# Nanobody mutations against a methylated-DNA--protein-cysteine methyltransferase

Target, the methylated-DNA--protein-cysteine methyltransferase of a Nitrososphaeria archaeon: MQCFNFLYRDVQIGIVLKERKVYLDVLKSWLSRLTIVCNNEGIIVVSFKSTEQVSKELLSKGFTIIKSTDNELLLEAKKQLTEYLSGWRRGFNLPLNIKGTDFQLNVWKEAMKIPYGETISYSELASRIGSPRASRAAGAALASNPTVIIVPCHRVIRKSGDLGGFSGKLGIKRKLLVLERHGRHSVIN

Starting nanobody, numbered sequentially along the chain: QVQLQESGGGLVQAGGSLRLSCAASGRSISNFDVGWYRQAPGKERELVATINSEGYIRYADSVRGRFTIARDNAKNTVYLQMNSLNPEDTAVYYCNADRDNVDRGETYDYWGQGTQVTVSS

In silico complex, binder last:
């Protein structure tokens, strides 16, 4: 997951670096632990990577990390993600502050239009963004998704209906699709 | 590195019971998410039951109340108790053990060869 693609393109021309502070917290769940990062403008990262790995990437790009269990936006994000993972929430109402190329942003924006419990193919996604021959590039953009689940890259699958096989990160993708297909099926602990 | 071997399948009358076992060898699967999937002829492989490394359990609607998943980490084995079987449960049942280590890009996704369950009316 790429978290911070192009912060330097617009910032280096005499602009104050006040947005270098980010707040980080962790959500535990039946699916996986999620590292969640925000600044004052919105959610920047939702990742299956550990806090250690996400922190390392943020520090390498010059961010100051504040671990926080009481940041209001992180608390709201954790609440909505918890509701989603329990099968009660189908959509998110959270400000996002994600950065990427124009192509990446178009791919992520189109992915967000895929309804809960539905899927489309990589070729259909490429067609929807006006680049019908760019299925592999769309896949690469989805792999760079900074905010998993909220930008629902898991809803894009192969045209065959295959979840993308059983290698790679397919265990997590499979479990997300099962959750959305069955909704409020029990999570028994 | 991990081999999964299912056993306990076979032919059973409707209303009967079977217990499937999945023995893992090669390494411990105690930190894995484990589960059972099934595939009937001409249908997609579907979830039956899962139990993650932290003990959360999920069941498909079609089996809830009739099937019970359990894991025994000391025996490195996963079980599926199947009660009140009906002909619609006829399928090949596959054991799965998976673990995604996203930080290191290490993904483990192991499947058994499957065991046939046939429920006659």
């Amino acid at each position: 997951m790429q978290c911070f693609n192009f912060l330097y393109r617009d910032v280096q021309i005499g602009i104050v670096l006040k947005e270098r502070k980010v707040y980080l917290d962790v959500l535990k769940s039946w699916l996986s632990r999620l590292t969640i990062v925000c600044n004052n403008e919105g959610i920047i990262v939702v990742s299956f990577k550990s806090t250690e790995q996400v922190s390392k990437e943020l520090l390498s790009k010059g961010f100051t990390i504040i671990k926080s269990t009481d940041n209001e936006l992180l608390l709201e994000a954790k609440k909505q993600l918890t509701e989603y993972l329990s099968g009660w929430r189908r959509g998110f109402n959270l400000p996002l502050n994600i950065k990427g190329t124009d192509f990446q942003l178009n791919v992520w924006k189109e992915a967000m239009k895929i309804p809960y419990g539905e899927t489309i193919s990589y070729s259909e996604l490429a067609s929807r963004i006006g680049s019908p021959r760019a299925s592999r590039a769309a896949g690469a953009a989805l792999a760079s998704n900074p905010t998993v689940i909220i930008v629902p890259c898991h809803r894009v699958i192969r045209k065959s209906g295959d979840l993308g096989g059983f290698s790679g990160k397919l265990g997590i993708k499979r479990k997300l699709l099962v959750l959305e297909r069955h909704g409020r099926h029990s999570v028994i602990n | 590195q991990v081999q999964l071997q299912e056993s306990g399948g076979g032919l059973v009358q409707a209303g009967g019971s079977l217990r499937l076992s999945c023995a893992a060898s090669g390494r411990s699967i105690s930190n894995f998410d484990v589960g059972w999937y099934r595939q009937a002829p001409g249908k997609e492989r579907e979830l039956v039951a899962t139990i993650n490394s932290e003990g959360y359990i999920r069941y498909a609607d079609s089996v809830r109340g009739r099937f019970t998943i359990a894991r025994d980490n000391a025996k490195n084995t996963v079980y599926l108790q199947m009660n009140s079987l009906n002909p619609e449960d006829t399928a090949v049942y596959y054991c799965n053990a998976d673990r995604d280590n996203v930080d290191r890009g290490e993904t483990y996704d192991y499947w058994g060869q499957g065991t046939q369950v046939t429920v006659s009316s």

All structures and binding outcomes described here were computational predictions, and none came from an assay.

## Step 1: D98→N

As a result of D98→N in CDR3, predicted affinity rose sharply. The starting nanobody had no reliable binding pose, whereas the variant docked with its N98 hydrogen-bonded to target K175. Aspartate could also pair with lysine, so the advantage may have come from removing a charge that was costly to bury. The mutation was carried forward.

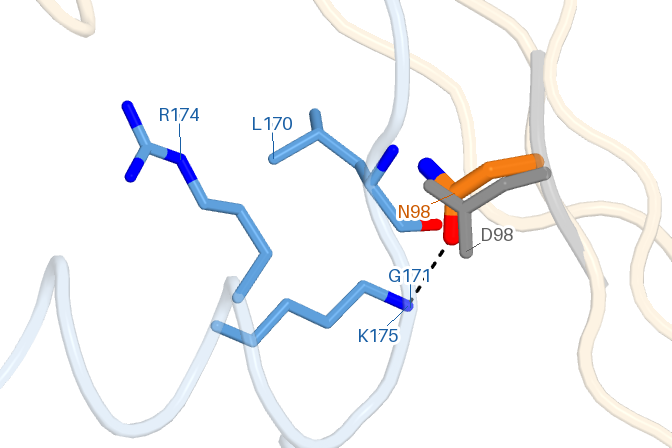
D98→N beside target L170, G171, R174 and K175, with the old side chain in gray, the new in orange and target residues in blue. Each close-up shows one of several predicted models, with close polar atoms joined by dashes; the discussion ignores those that don't recur across predictions.

## Step 2: R99→Y

With R99→Y in CDR3, the binder roughly matched the best design so far in predicted affinity. Neither side chain contacted the target consistently, which probably explained the tolerance. Elsewhere, binder N52 gained a hydrogen bond to the backbone of target S29. R99 was retained.

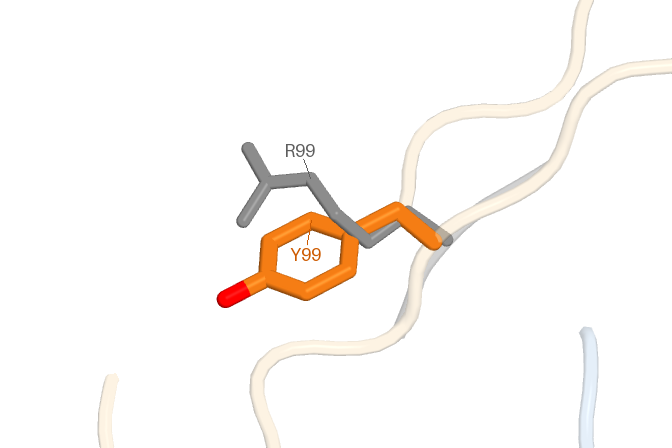
R99→Y, with no target residue near enough to be drawn.

## Step 3: D33→H and Y108→R

Once D33→H in CDR1 and Y108→R in CDR3 were introduced, the best design so far was predicted to be much the better binder. Binder D33 had formed a salt bridge with target K175, while binder Y108 had no stable contact. The variant could not be placed with confidence. Losing the charge pair was a plausible cause, but the mutations were not tested separately, and both were dropped.

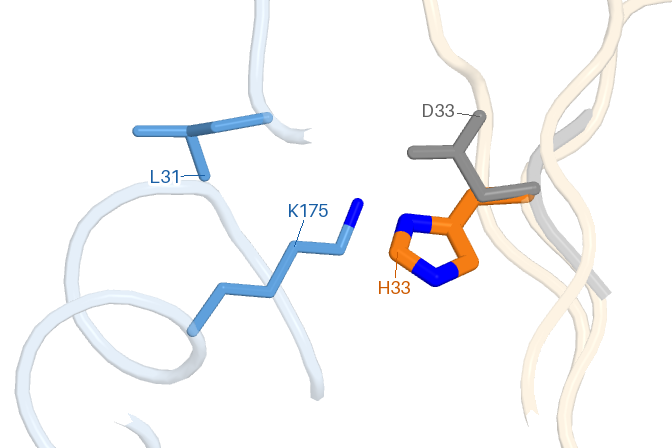
D33→H superposed on the earlier pose, near target L31 and K175.

## Step 4: D100→G

D100→G in CDR3 made predicted binding much weaker. Binder D100 had rested against target G171 and I172 and hydrogen-bonded to the I172 backbone. Glycine has no side chain to do this and may also have loosened the loop. No dependable pose remained, and D100 was kept.

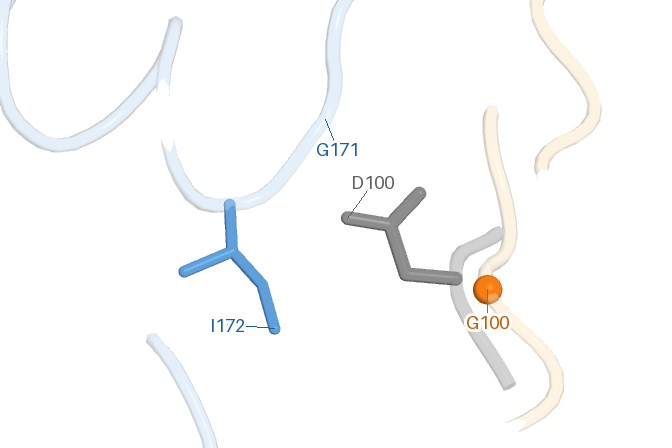
D100→G superposed on the earlier pose, near target G171 and I172.

## Step 5: Y59→L and D100→V

With Y59→L in CDR2 and D100→V in CDR3, computed binding came out far weaker than for the best design so far. Binder Y59 had made no lasting contact, and the variant's pose was unresolved. Valine offers bulk but cannot replace a carboxylate's hydrogen bond to the target I172 backbone. This explanation also fitted glycine, although an effect of Y59→L could not be excluded. Neither mutation was kept.

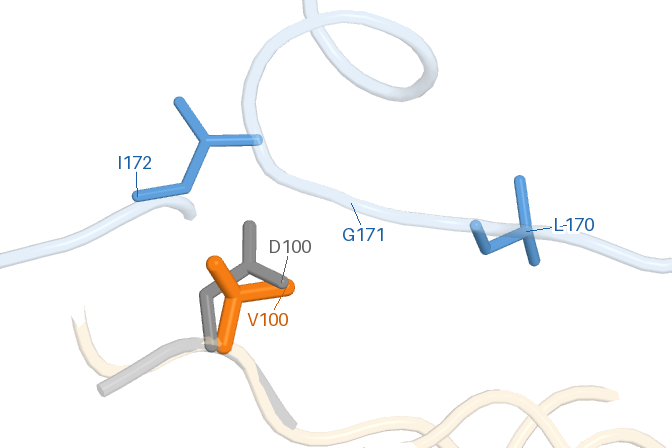
D100→V superposed on the earlier pose, near target L170, G171 and I172.

## Step 6: N98→W

Against the best design so far, the N98→W variant lost heavily on predicted affinity. Binder N98 had hydrogen-bonded to target K175, whereas tryptophan yielded no credible pose. The indole lacks an oxygen to accept that bond and was probably too large for the site. N98 stayed.

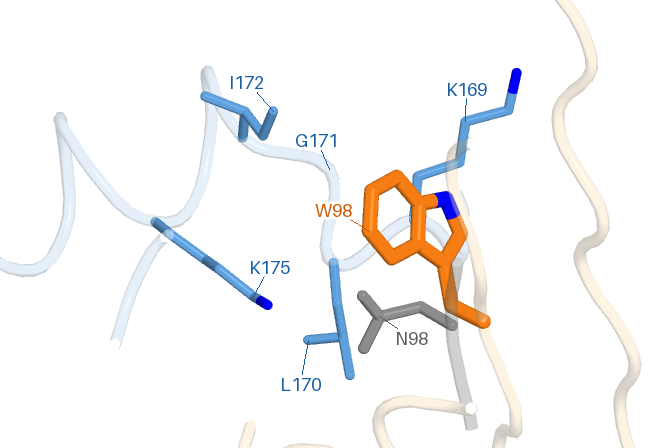
N98→W near target K169, L170, G171, I172 and K175.

## Step 7: D103→L

As a result of D103→L in CDR3, modelled affinity fell steeply. Binder D103 had hydrogen-bonded to both the backbone and side chain of target S50 and lain against target Q53. Leucine is similar in shape but nonpolar, which may explain why no clear pose was found. It was discarded.

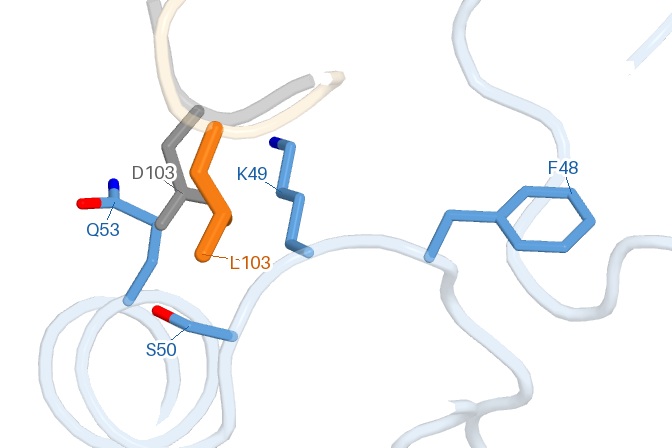
D103→L superposed on the earlier pose, near target F48, K49, S50 and Q53.

## Step 8: N52→R

With N52→R in CDR2, the binder underperformed the best design so far in predicted affinity. Binder N52 had hydrogen-bonded to the backbone of target W30. The variant docked differently, with its R52 bonded to the backbone of target L96, suggesting that the long, charged side chain did not suit the original site. N52 was retained.

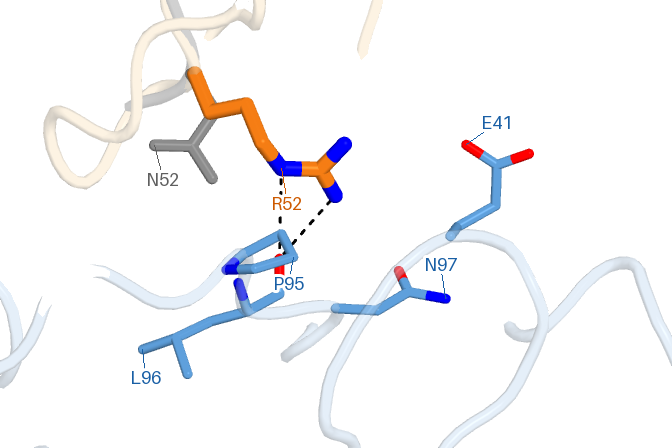
N52→R near target E41, P95, L96 and N97, with the earlier binder superposed on the new pose.

## Step 9: D103→H

Once D103→H was made, the best design so far was the stronger predicted binder by a wide margin. Histidine, like leucine, left the pose uncertain. Polarity alone thus seemed insufficient, and the bonds to target S50 probably depended on a compact carboxylate. D103 was kept.

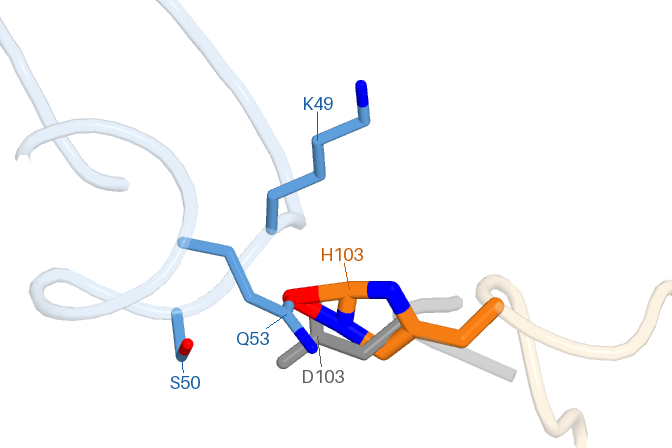
D103→H near target K49, S50 and Q53.

## Step 10: Y56→W and Y59→R

Y56→W and Y59→R, both in CDR2, together made predicted binding stronger. Binder W56 kept the tyrosine's packing against target S29 and W30 and also reached target V187 and N189. Binder R59, unlike Y59, engaged the target, through a main-chain hydrogen bond with S186.

The pose shifted, bringing binder L47 against target F166 and binder R58 against target H185, while the backbones of binder I57 and target I188 became hydrogen-bonded. This step alone could not divide the credit between the mutations. Both were carried forward.

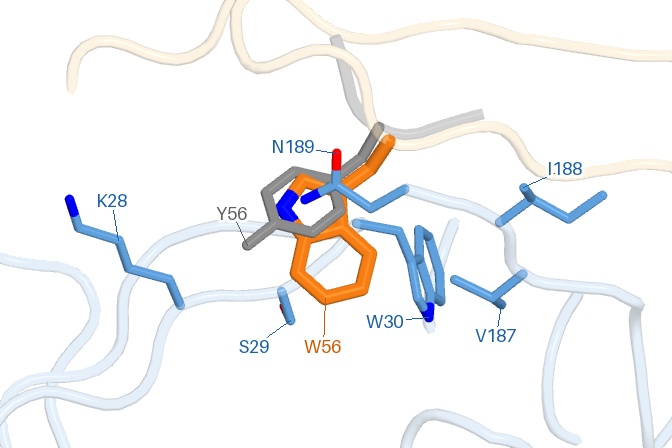
Y56→W near target K28, S29, W30, V187, I188 and N189.

## Step 11: W56→Y

With W56→Y, computed binding came out stronger than for the best design so far. Binder Y56 gave up target V187 and N189 but packed against target K28, S29 and W30 and hydrogen-bonded to the K28 backbone, presumably through its hydroxyl. Binder E54 also gained a salt bridge with target K28.

The reversion was kept. It isolated Y59→R as the source of the previous gain, although R59's backbone contact did not explain why arginine helped.

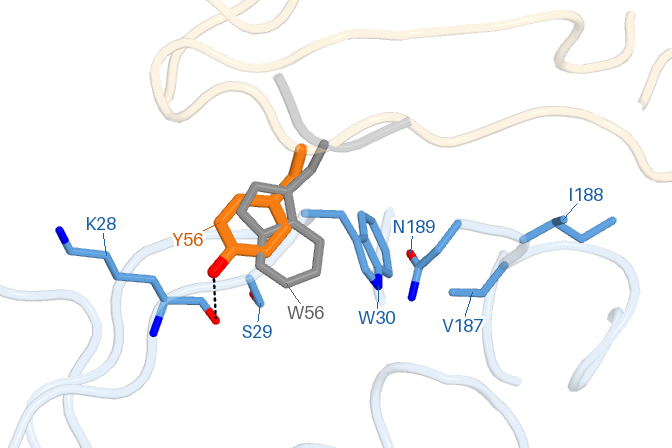
W56→Y near target K28, S29, W30, V187, I188 and N189.

## Step 12: N52→S

Against the best design so far, the N52→S variant lost badly on predicted affinity. Binder N52 had hydrogen-bonded to the backbone of target S29 and W30, but serine held no persistent contact. Binder E54 lost its salt bridge with target K28, and binder T107 its packing on target K169. With serine apparently too short and arginine too long, N52 was retained.

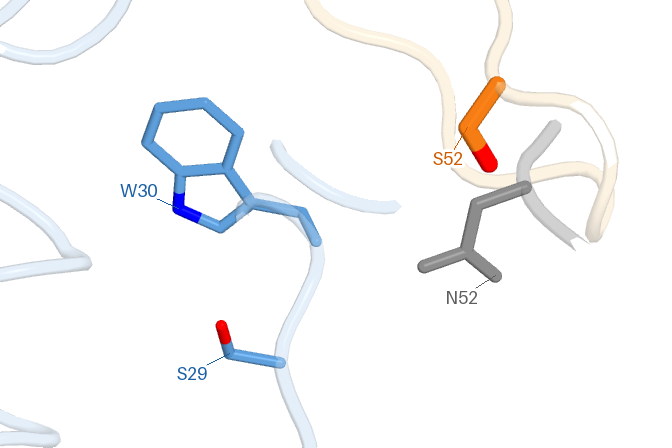
N52→S near target S29 and W30.

## Step 13: Y56→V and R104→S

As a result of Y56→V and the CDR3 mutation R104→S, predicted affinity dropped markedly. Binder V56 still touched target S29 and W30 but no longer K28, and neither residue at binder position 104 made a regular contact. The bond from binder N52 to target W30 and the salt bridge from binder E54 to target K28 disappeared.

New hydrogen bonds from binder R58, R59 and D61 to target S186, V187 and H185, respectively, did not compensate. The losses pointed toward position 56 without isolating it. Both mutations were dropped.

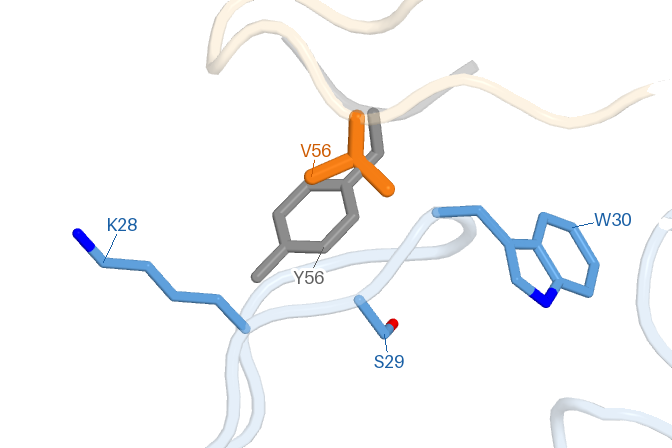
Y56→V near target K28, S29 and W30.

## Step 14: D100→G

With D100→G, now in the R59 background, the binder fell far short of the best design so far in modelled affinity. Binder D100 had still packed against target I172 and bonded to its backbone, and glycine again gave no reliable pose. The CDR2 gain evidently did not make this anchor dispensable, and D100 stayed.

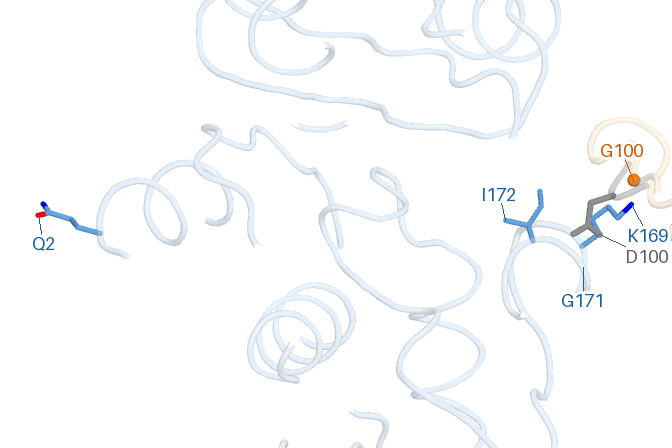
D100→G near target Q2, K169, G171 and I172.

## Step 15: Y56→L

Once Y56→L was made, the best design so far was predicted to bind far better than the variant. Leucine kept the packing on target S29 and W30 but lost both packing and hydrogen bonding with target K28. Contacts from binder N52, E54 and T107 to target S29, K28 and K169, respectively, also vanished. Tryptophan and valine had likewise missed K28, suggesting that tyrosine's reach and hydroxyl mattered more than hydrophobic bulk. Y56 was kept.

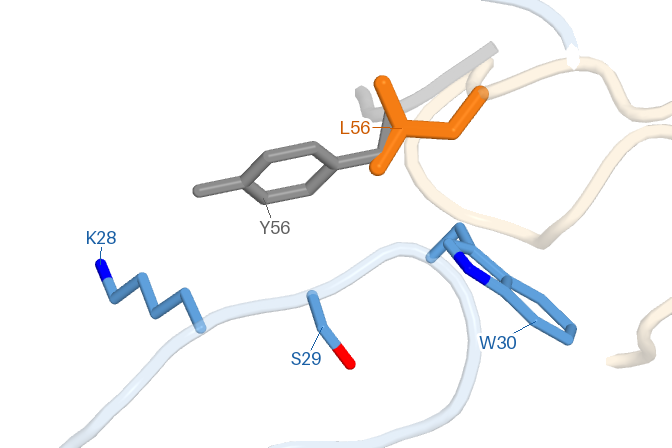
Y56→L near target K28, S29 and W30.

## Step 16: N98→D

N98→D made predicted binding much weaker. Binder N98 had packed against target L170 and hydrogen-bonded to target K175, whereas aspartate, as in the starting design, gave no trustworthy pose. A charge may have been poorly tolerated against that leucine and near the binder's acidic D33 and D100. N98 was retained.

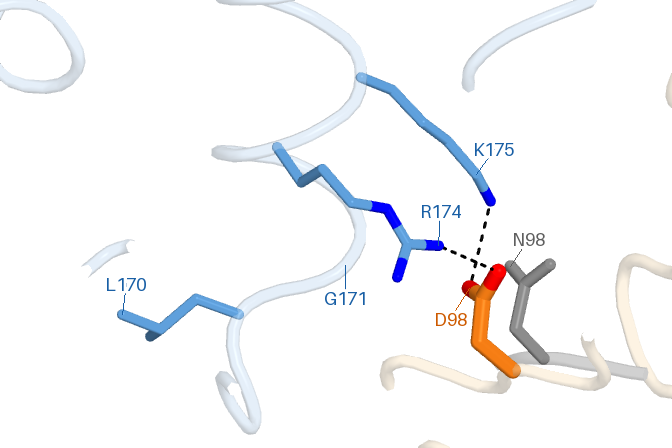
N98→D near target L170, G171, R174 and K175.

## Final design

The best design overall came from step 11 and carried D98→N and Y59→R. It was predicted to bind far better than the starting nanobody, with moderate confidence in its interface.

Final sequence: QVQLQESGGGLVQAGGSLRLSCAASGRSISNFDVGWYRQAPGKERELVATINSEGYIRRADSVRGRFTIARDNAKNTVYLQMNSLNPEDTAVYYCNANRDNVDRGETYDYWGQGTQVTVSS

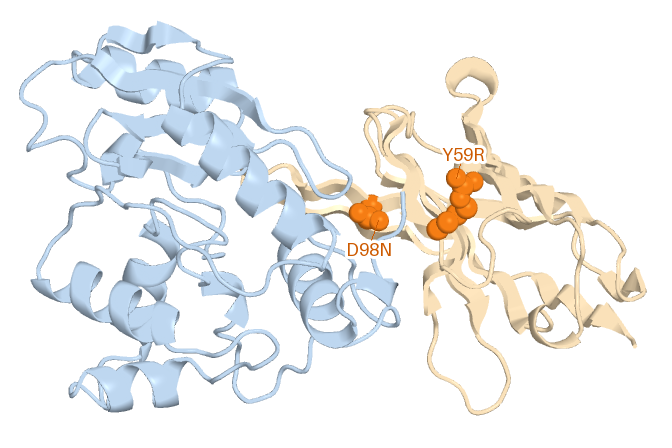
The whole final complex, with the target in pale blue, the binder in pale orange and side chains differing from the start as orange spheres.

## What the predictions favored

In CDR3, the predictions favored a neutral amide at binder position 98 for target L170 and K175, and aspartates at 100 and 103 for the target I172 backbone and S50. In CDR2, they favored N52 and Y56 along target K28–W30, and arginine over tyrosine at 59, for reasons the contacts left unclear.

Other modelled contacts were not tested individually. Binder D33, E44 and E54 paired with target K175, R181 and K28/R33, respectively. Binder Y37, R45 and L47 covered target F166, binder Y37 and W111 met target L170, and binder V102 lay against target F4, F48 and K49.

The predictions argued against aspartate or tryptophan at binder position 98, removing the carboxylate at 100 or 103, shortening or lengthening N52, and replacing Y56 with side chains that missed target K28. Overall, they favored well-fitted polar side chains, often bonded to the target backbone, over added hydrophobic bulk.